The target was the tetratricopeptide repeat-containing protein from Marininema halotolerans.

Target sequence: MTSQHLLTSETYLTDAYSGYGILLSHQDRNDEAKELFEQAIANAEKNDNAPKLTYALRVMGDFWKNRGNRLEAIPHYERALELAQKFSYKQDENKLYYRLSQCYQDYDQKEFERCLLNMYKSQKALRGEENEILED

Starting nanobody, numbered sequentially along the chain: QVQLVESGGGLVQVGGSLRLSCVVSGSLFYASAVGWYRQAPGKRREMVADILVLGKAKYAGSVKGRFTISRDNAKKTSYLQMNNVKPEDTGVYYCRLEYLDGYWGQGTQVTVSS

Backbone model:
Amino acid sequence: MTSQHLLTSETYLTDAYSGYGILLSHQDRNDEAKELFEQAIANAEKNDNAPKLTYALRVMGDFWKNRGNRLEAIPHYERALELAQKFSYKQDENKLYYRLSQCYQDYDQKEFERCLLNMYKSQKALRGEENEILED
Amino acid sequence: QVQLVESGGGLVQVGGSLRLSCVVSGSLFYASAVGWYRQAPGKRREMVADILVLGKAKYAGSVKGRFTISRDNAKKTSYLQMNNVKPEDTGVYYCRLEYLDGYWGQGTQVTVSS
Repeated sequence: MTSQHLLTSETYLTDAYSGYGILLSHQDRNDEAKELFEQAIANAEKNDNAPKLTYALRVMGDFWKNRGNRLEAIPHYERALELAQKFSYKQDENKLYYRLSQCYQDYDQKEFERCLLNMYKSQKALRGEENEILED
Repeated sequence: QVQLVESGGGLVQVGGSLRLSCVVSGSLFYASAVGWYRQAPGKRREMVADILVLGKAKYAGSVKGRFTISRDNAKKTSYLQMNNVKPEDTGVYYCRLEYLDGYWGQGTQVTVSS
């Protein structure tokens, strides 16, 4: 059980980095917050923990987006989305399309509209409703 | 944080018309499609109509041609215009923001009488 214990311990540490970073961000200690978010990502990568990496990347994206730096947020969200699609994390996929729509709004109209459509589709897939017959 | 409030339900005669409203608090309204659903006594809740952010509407076959869904972004409101109502339209009507598991209103009763 050594591997399971170690993975559990590292998962807790990843969440602690993300949580403390969020707290510091609320206190306008942005450089410190960013460092903690980077540590959360590095920890999740080191341990090959795809669910926690997806979350840590979304938190980093949220950090940039909430500071008005939406273009800086995009690469973090896109990387998280790639993971969510690869591993079928359907809730994360839906959350990430919403966030990406906010980033592309006023920057790239085609990507904005694509993100809105995929937000709708991913929600229907999450709910098991994608096969319901709806007509224009 | 996000709240949806339906209104406009009531008693309506077969063949009549009724307009339901769904007022949404919160900015999720601007990114999310709005769905209308209904539940008759003893039946599963069923999808009635969706309206996407850019205005494309979709309908269940049982209501197409009779119901019209719309949205007013300035008022953060979706409307369901119900025309030529039938007894099978009786039920509690709910609006939902189409994000995650869905954010639901409390519902409004529509009763179609002969």

Every structure and outcome here came from computational prediction, and none was measured in an assay.

The first mutant, with the starting nanobody as the template, was D101S. Asp101 in CDR3 only grazed the target's Leu126 and Arg127. Computed binding went down. Ser101 made no lasting contact, and framework Tyr37 lost its hydrogen bond to target Lys124. The negative charge may have helped near this basic patch.

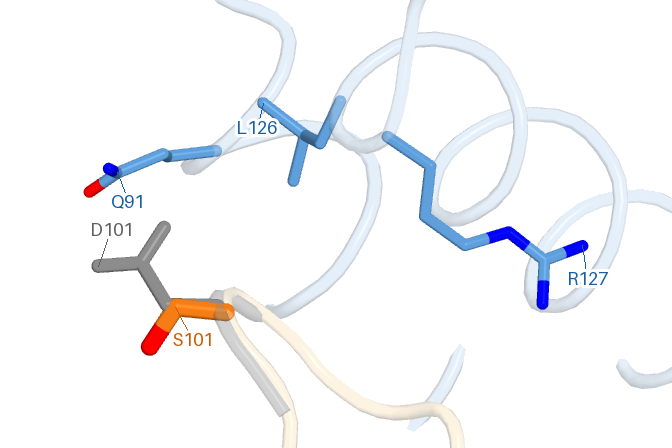
D101S near target Gln91, Leu126 and Arg127, with the old side chain gray, the new one orange and target residues blue. Here and below, any dashes link polar atoms that lie close in one sampled model; only those that persist from model to model count as bonds in the text.

V53I/D101Q/G102N changed CDR2 Val53, which rested against target Leu116, along with Asp101 and Gly102, the latter brushing target Gln123. The set was expected to reduce affinity greatly. No reliable complex was predicted, so the contacts could not show which replacement was responsible.

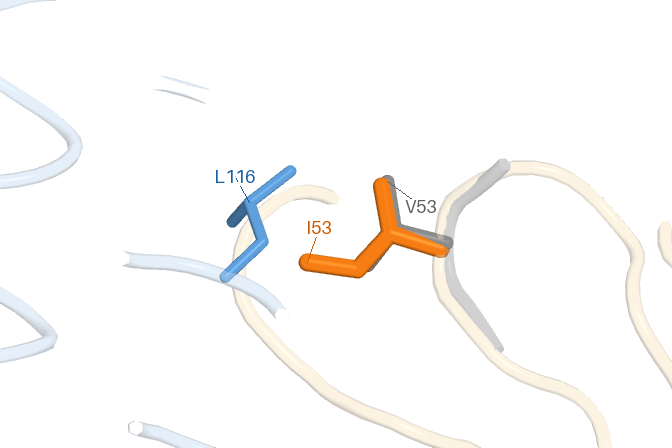
V53I beside target Leu116, with the mutant laid onto the template's pose.

L28H/Y59L/Y99L spanned all three loops. Leu28 lay against target Tyr98, the Tyr59 backbone hydrogen-bonded to that of target Glu135, and Tyr99 nestled among target Asn94, Lys95, Tyr98 and Met119. Computed binding fell sharply, and the binder could not be placed with confidence. Altering two partners of target Tyr98 at once may have disrupted that patch.

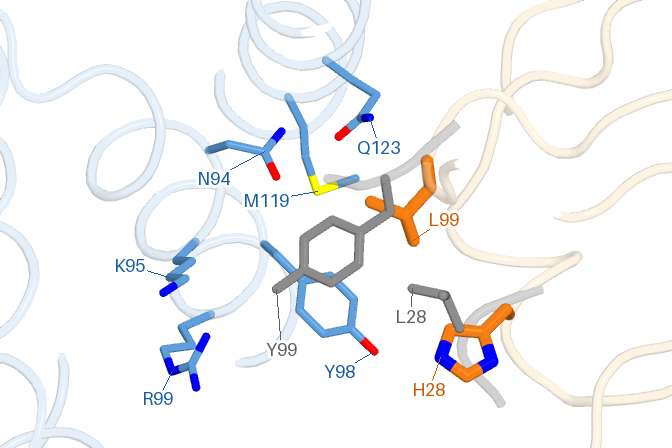
Y99L and L28H around target Asn94, Lys95, Tyr98 and Met119.

D101Y put an aromatic ring in place of the aspartate next to target Leu126 and Arg127. A large loss of affinity was predicted, with no dependable binding mode. Tyrosine fared worse than serine had, suggesting that bulk at this edge added to the cost of removing the charge.

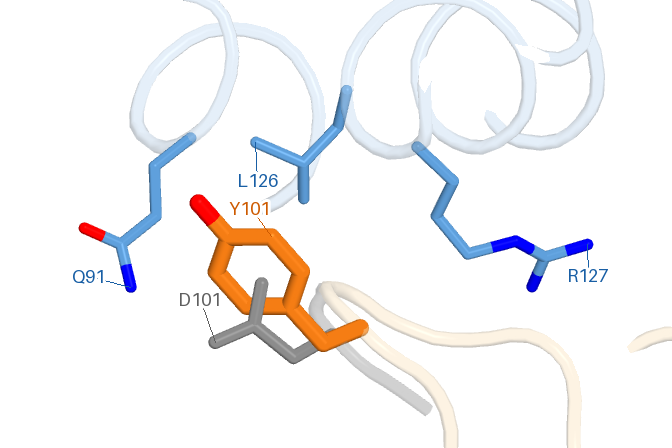
D101Y near target Gln91, Leu126 and Arg127.

In L52G/Y99H/D101S, CDR2 gave up the leucine that leaned on target Tyr120, histidine took the place of Tyr99 beside target Tyr98, and Asp101 again became serine. Computed binding dropped steeply, and the complex was too uncertain to read. Thinner packing against both target tyrosines was a plausible cause, although D101S had already been unfavorable alone.

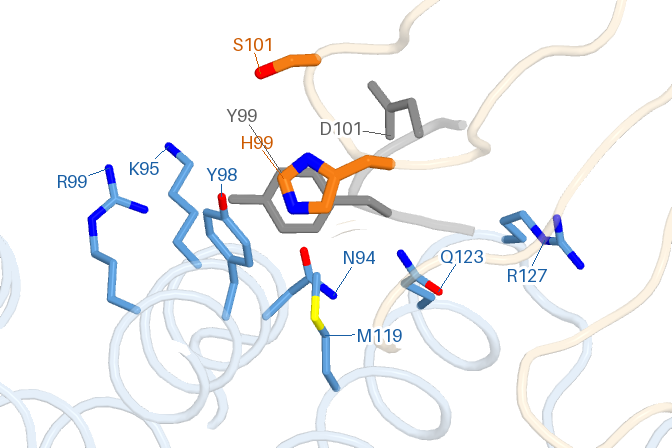
Y99H and D101S with target Asn94, Lys95, Tyr98, Met119 and Arg127.

Y99L alone exchanged the CDR3 ring lying among target Asn94, Lys95, Tyr98 and Met119 for a branched aliphatic group. This was expected to reduce affinity severely, and no trustworthy pose emerged. Hydrophobicity was apparently not enough: leucine probably lacked the reach and flat face to span these residues. This replacement could by itself have accounted for the result of L28H/Y59L/Y99L.

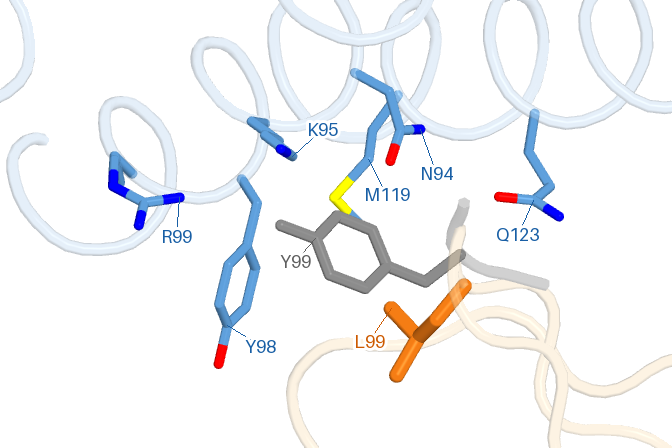
Y99L among target Asn94, Lys95, Tyr98 and Met119.

Y59W/E98D/G102N enlarged the residue whose backbone paired with target Glu135, gave position 102 a side chain, and shortened CDR3 Glu98, which touched target Gln123 and formed a salt bridge with target Lys124. Computed binding went far down, leaving the new contacts unknown. Aspartate may have been too short for the bridge, but its effect was not isolated.

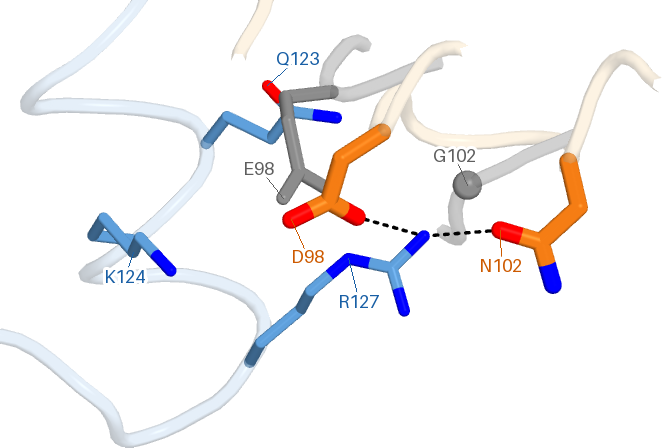
E98D and G102N near target Gln123, Lys124 and Arg127.

A31D introduced a carboxylate in CDR1, where the alanine methyl sat against target Tyr98 and Met119. Predicted affinity plunged, and the binder had no well-defined position. A charge would probably have had to shed water against this largely nonpolar surface, with little to repay the cost.

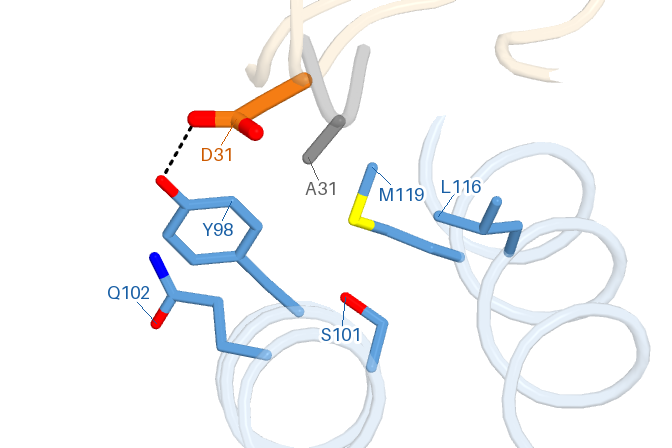
A31D facing target Tyr98, Leu116 and Met119.

R96Y/D101N/G102V altered CDR3 at the lightly engaged Asp101 and Gly102 and at Arg96, which formed a salt bridge with target Glu129 but lay close to the positive target residues Lys124 and Arg127. The combination was expected to reduce affinity by a wide margin. Without a credible model of the complex, the cause remained unresolved.

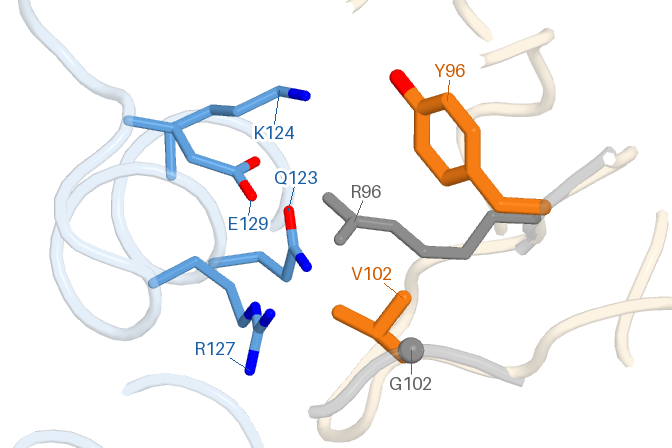
R96Y and G102V laid onto the template's pose, near target Gln123, Lys124, Arg127 and Glu129.

S32H placed an imidazole ring at a CDR1 serine that just reached target Met119. Computed binding decreased greatly. No settled pose was available to explain this, though the ring may have crowded the interface or reshaped the loop.

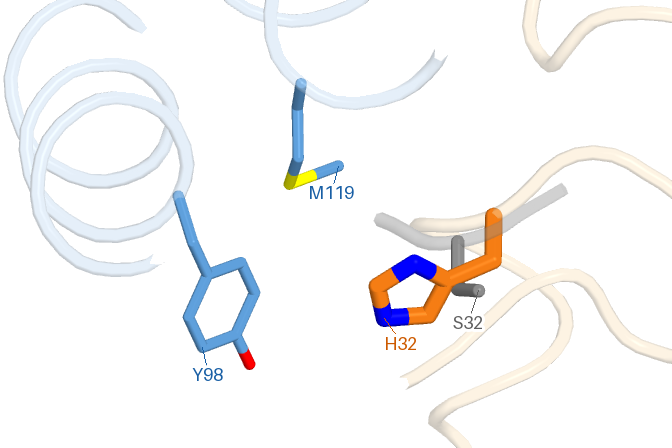
S32H beside target Tyr98 and Met119.

L52I/Y59K/R96L replaced the leucine on target Tyr120, the tyrosine whose backbone paired with target Glu135, and the arginine among target Lys124, Arg127 and Glu129. Computed binding went up, and this mutant became the template. Ile52 touched both Tyr120 and Leu134 of the target. Lys59 made no stable contact, and binder Ala57 now supplied the backbone bond to Glu135. Leu96 lay against target Arg127, while binder Tyr37 gained hydrogen bonds to target Arg127 and Glu129, although framework Met47 lost contact with target Glu132. Relief of charge repulsion plausibly outweighed the lost salt bridge, but the gain could not be assigned to one replacement.

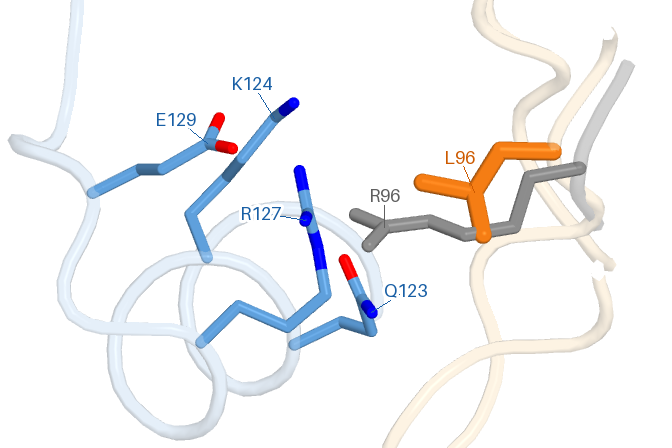
R96L among target Gln123, Lys124, Arg127 and Glu129.

K58A trimmed a CDR2 lysine that, in the new template, rested on target Glu132 and formed a salt bridge with it. The replacement was expected to enhance affinity and was carried into the template. Ala58 still touched Glu132, without the ion pair. The contacts did not explain the gain; perhaps the bridge had been worth less than the cost of desolvating and restraining a long, flexible side chain.

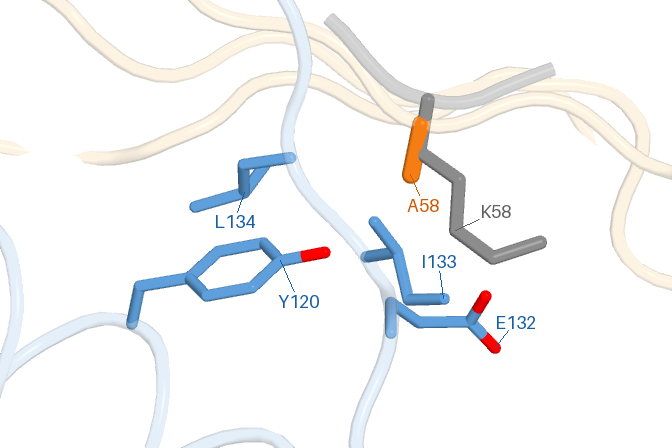
K58A near target Tyr120, Glu132, Ile133 and Leu134.

L28M/A31Y/A57E changed two CDR1 residues lying on target Tyr98, plus the alanine whose backbone bonded to target Glu135. Computed binding was essentially unchanged, and the template was kept. Met28 and Glu57 preserved the old contacts. Tyr31 spread across target Tyr98, Ser101, Gln102, Phe112 and Leu116 and hydrogen-bonded to target Gln105. Binder Trp104 reached target Arg127, while Ala58 left target Glu132. Position 31 thus seemed to have room for a large neutral residue, pointing to charge as the trouble with Asp31, but the wider footprint brought no net benefit in this combination.

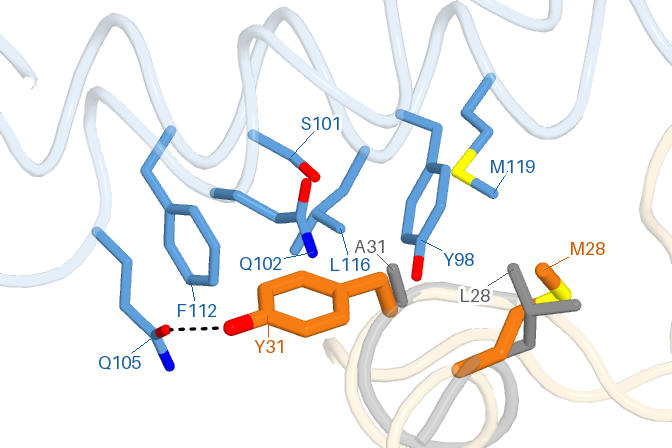
A31Y and L28M with target Tyr98, Ser101, Gln102, Gln105, Phe112 and Leu116.

A57T/L96R/E98G altered the backbone partner of target Glu135, restored arginine where Leu96 met target Arg127, and removed the glutamate paired with target Lys124. Predicted affinity declined. Thr57 kept the backbone bond, but Gly98 only skimmed target Met119 and Gln123. Arg96 regained both its bridge to target Glu129 and its positive neighbors, and binder Tyr37 stopped packing against Glu129. Adding a positive charge while deleting a negative one probably suited this basic patch poorly, though neither change was tested alone.

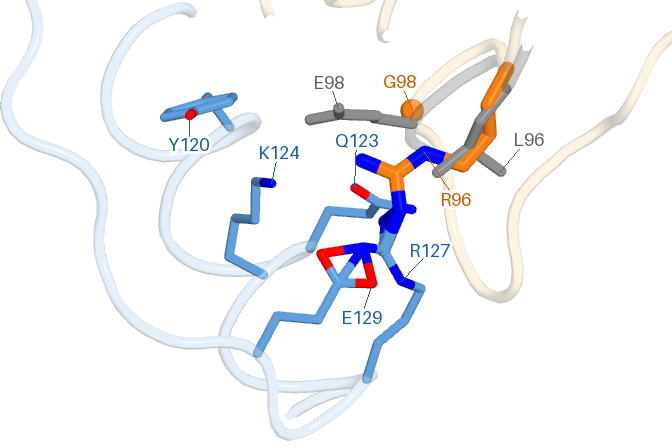
L96R and E98G near target Gln123, Lys124, Arg127 and Glu129.

L28E/L54R/G55Y put charges in place of Leu28, on target Tyr98, and CDR2 Leu54, on target Glu113 and Leu116, and added a ring at Gly55, which grazed target Glu135. Computed binding fell heavily. The binder shifted, with Arg54 forming a salt bridge to Glu113 and Tyr55 meeting target Leu117, Ile133 and Glu135. Glu28 found no steady partner, and binder Ala31 and Ala33 came away from the surface formed by target Tyr98, Met119 and Tyr120. The new contacts apparently could not make up for that central packing.

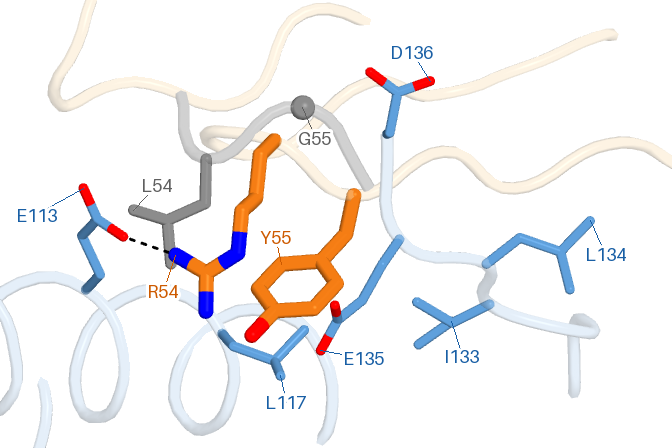
L54R and G55Y near target Glu113, Leu117, Ile133 and Glu135, with the template laid onto the mutant's pose.

Y99G deleted the side chain that lay among target Asn94, Lys95, Tyr98 and Met119. It was expected to reduce affinity drastically. Gly99 merely brushed target Gln123, and the losses spread: binder Leu28 left target Tyr98, Ala31 left target Met119, and Tyr37 lost its hydrogen bond to target Lys124. A salt bridge gained between binder Lys56 and target Asp136 did not compensate. The ring seemed to help seat the surrounding interface.

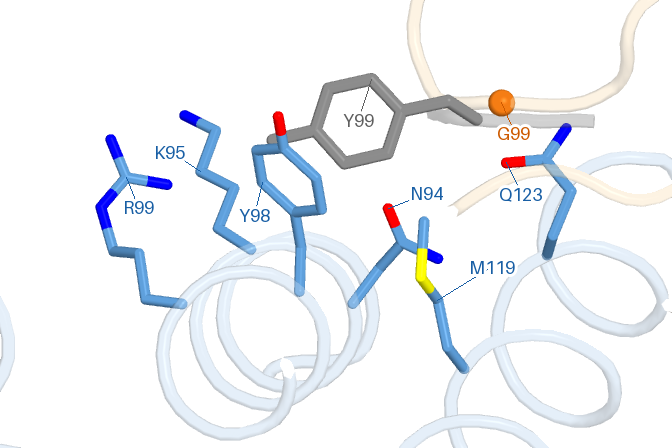
Y99G among target Asn94, Lys95, Tyr98, Met119 and Gln123.

The best design overall carried L52I/K58A/Y59K/R96L. Its interface was predicted with confidence, and its computed binding exceeded that of the starting nanobody.

Final sequence: QVQLVESGGGLVQVGGSLRLSCVVSGSLFYASAVGWYRQAPGKRREMVADIIVLGKAAKAGSVKGRFTISRDNAKKTSYLQMNNVKPEDTGVYYCLLEYLDGYWGQGTQVTVSS

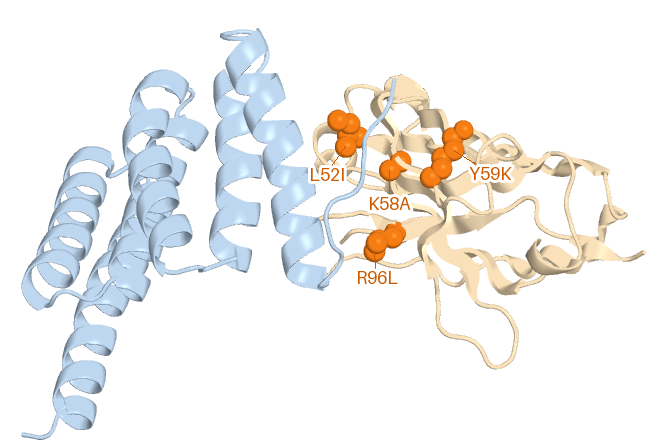
The final complex, with the target pale blue, the binder pale orange and side chains that differ from the start as orange spheres.

Taken together, the predictions favored a binder that covered target Tyr98 and Met119 with uncharged side chains. Tyr99 was the clearest requirement, since neither leucine nor glycine could stand in for it. Leu28 and Ala31 completed this patch, where methionine and tyrosine were tolerated together. Facing target Lys124 and Arg127, the preferred arrangement had acidic Asp50 and Glu98, hydrogen-bonding Tyr37 and neutral Leu96, although the leucine was favored only as part of a set. In CDR2, aliphatic residues at 52 to 54 covered target Tyr120, Leu134 and Leu116, position 57 held target Glu135 through its backbone, and alanine was preferred to lysine at 58.

The predictions argued against a negative charge at binder position 31, histidine at 32, and serine or tyrosine in place of Asp101, even though the last two positions scarcely touched the target. Less directly, they disfavored extra positive charge opposite target Lys124 and Arg127, and new peripheral contacts gained at the expense of central packing.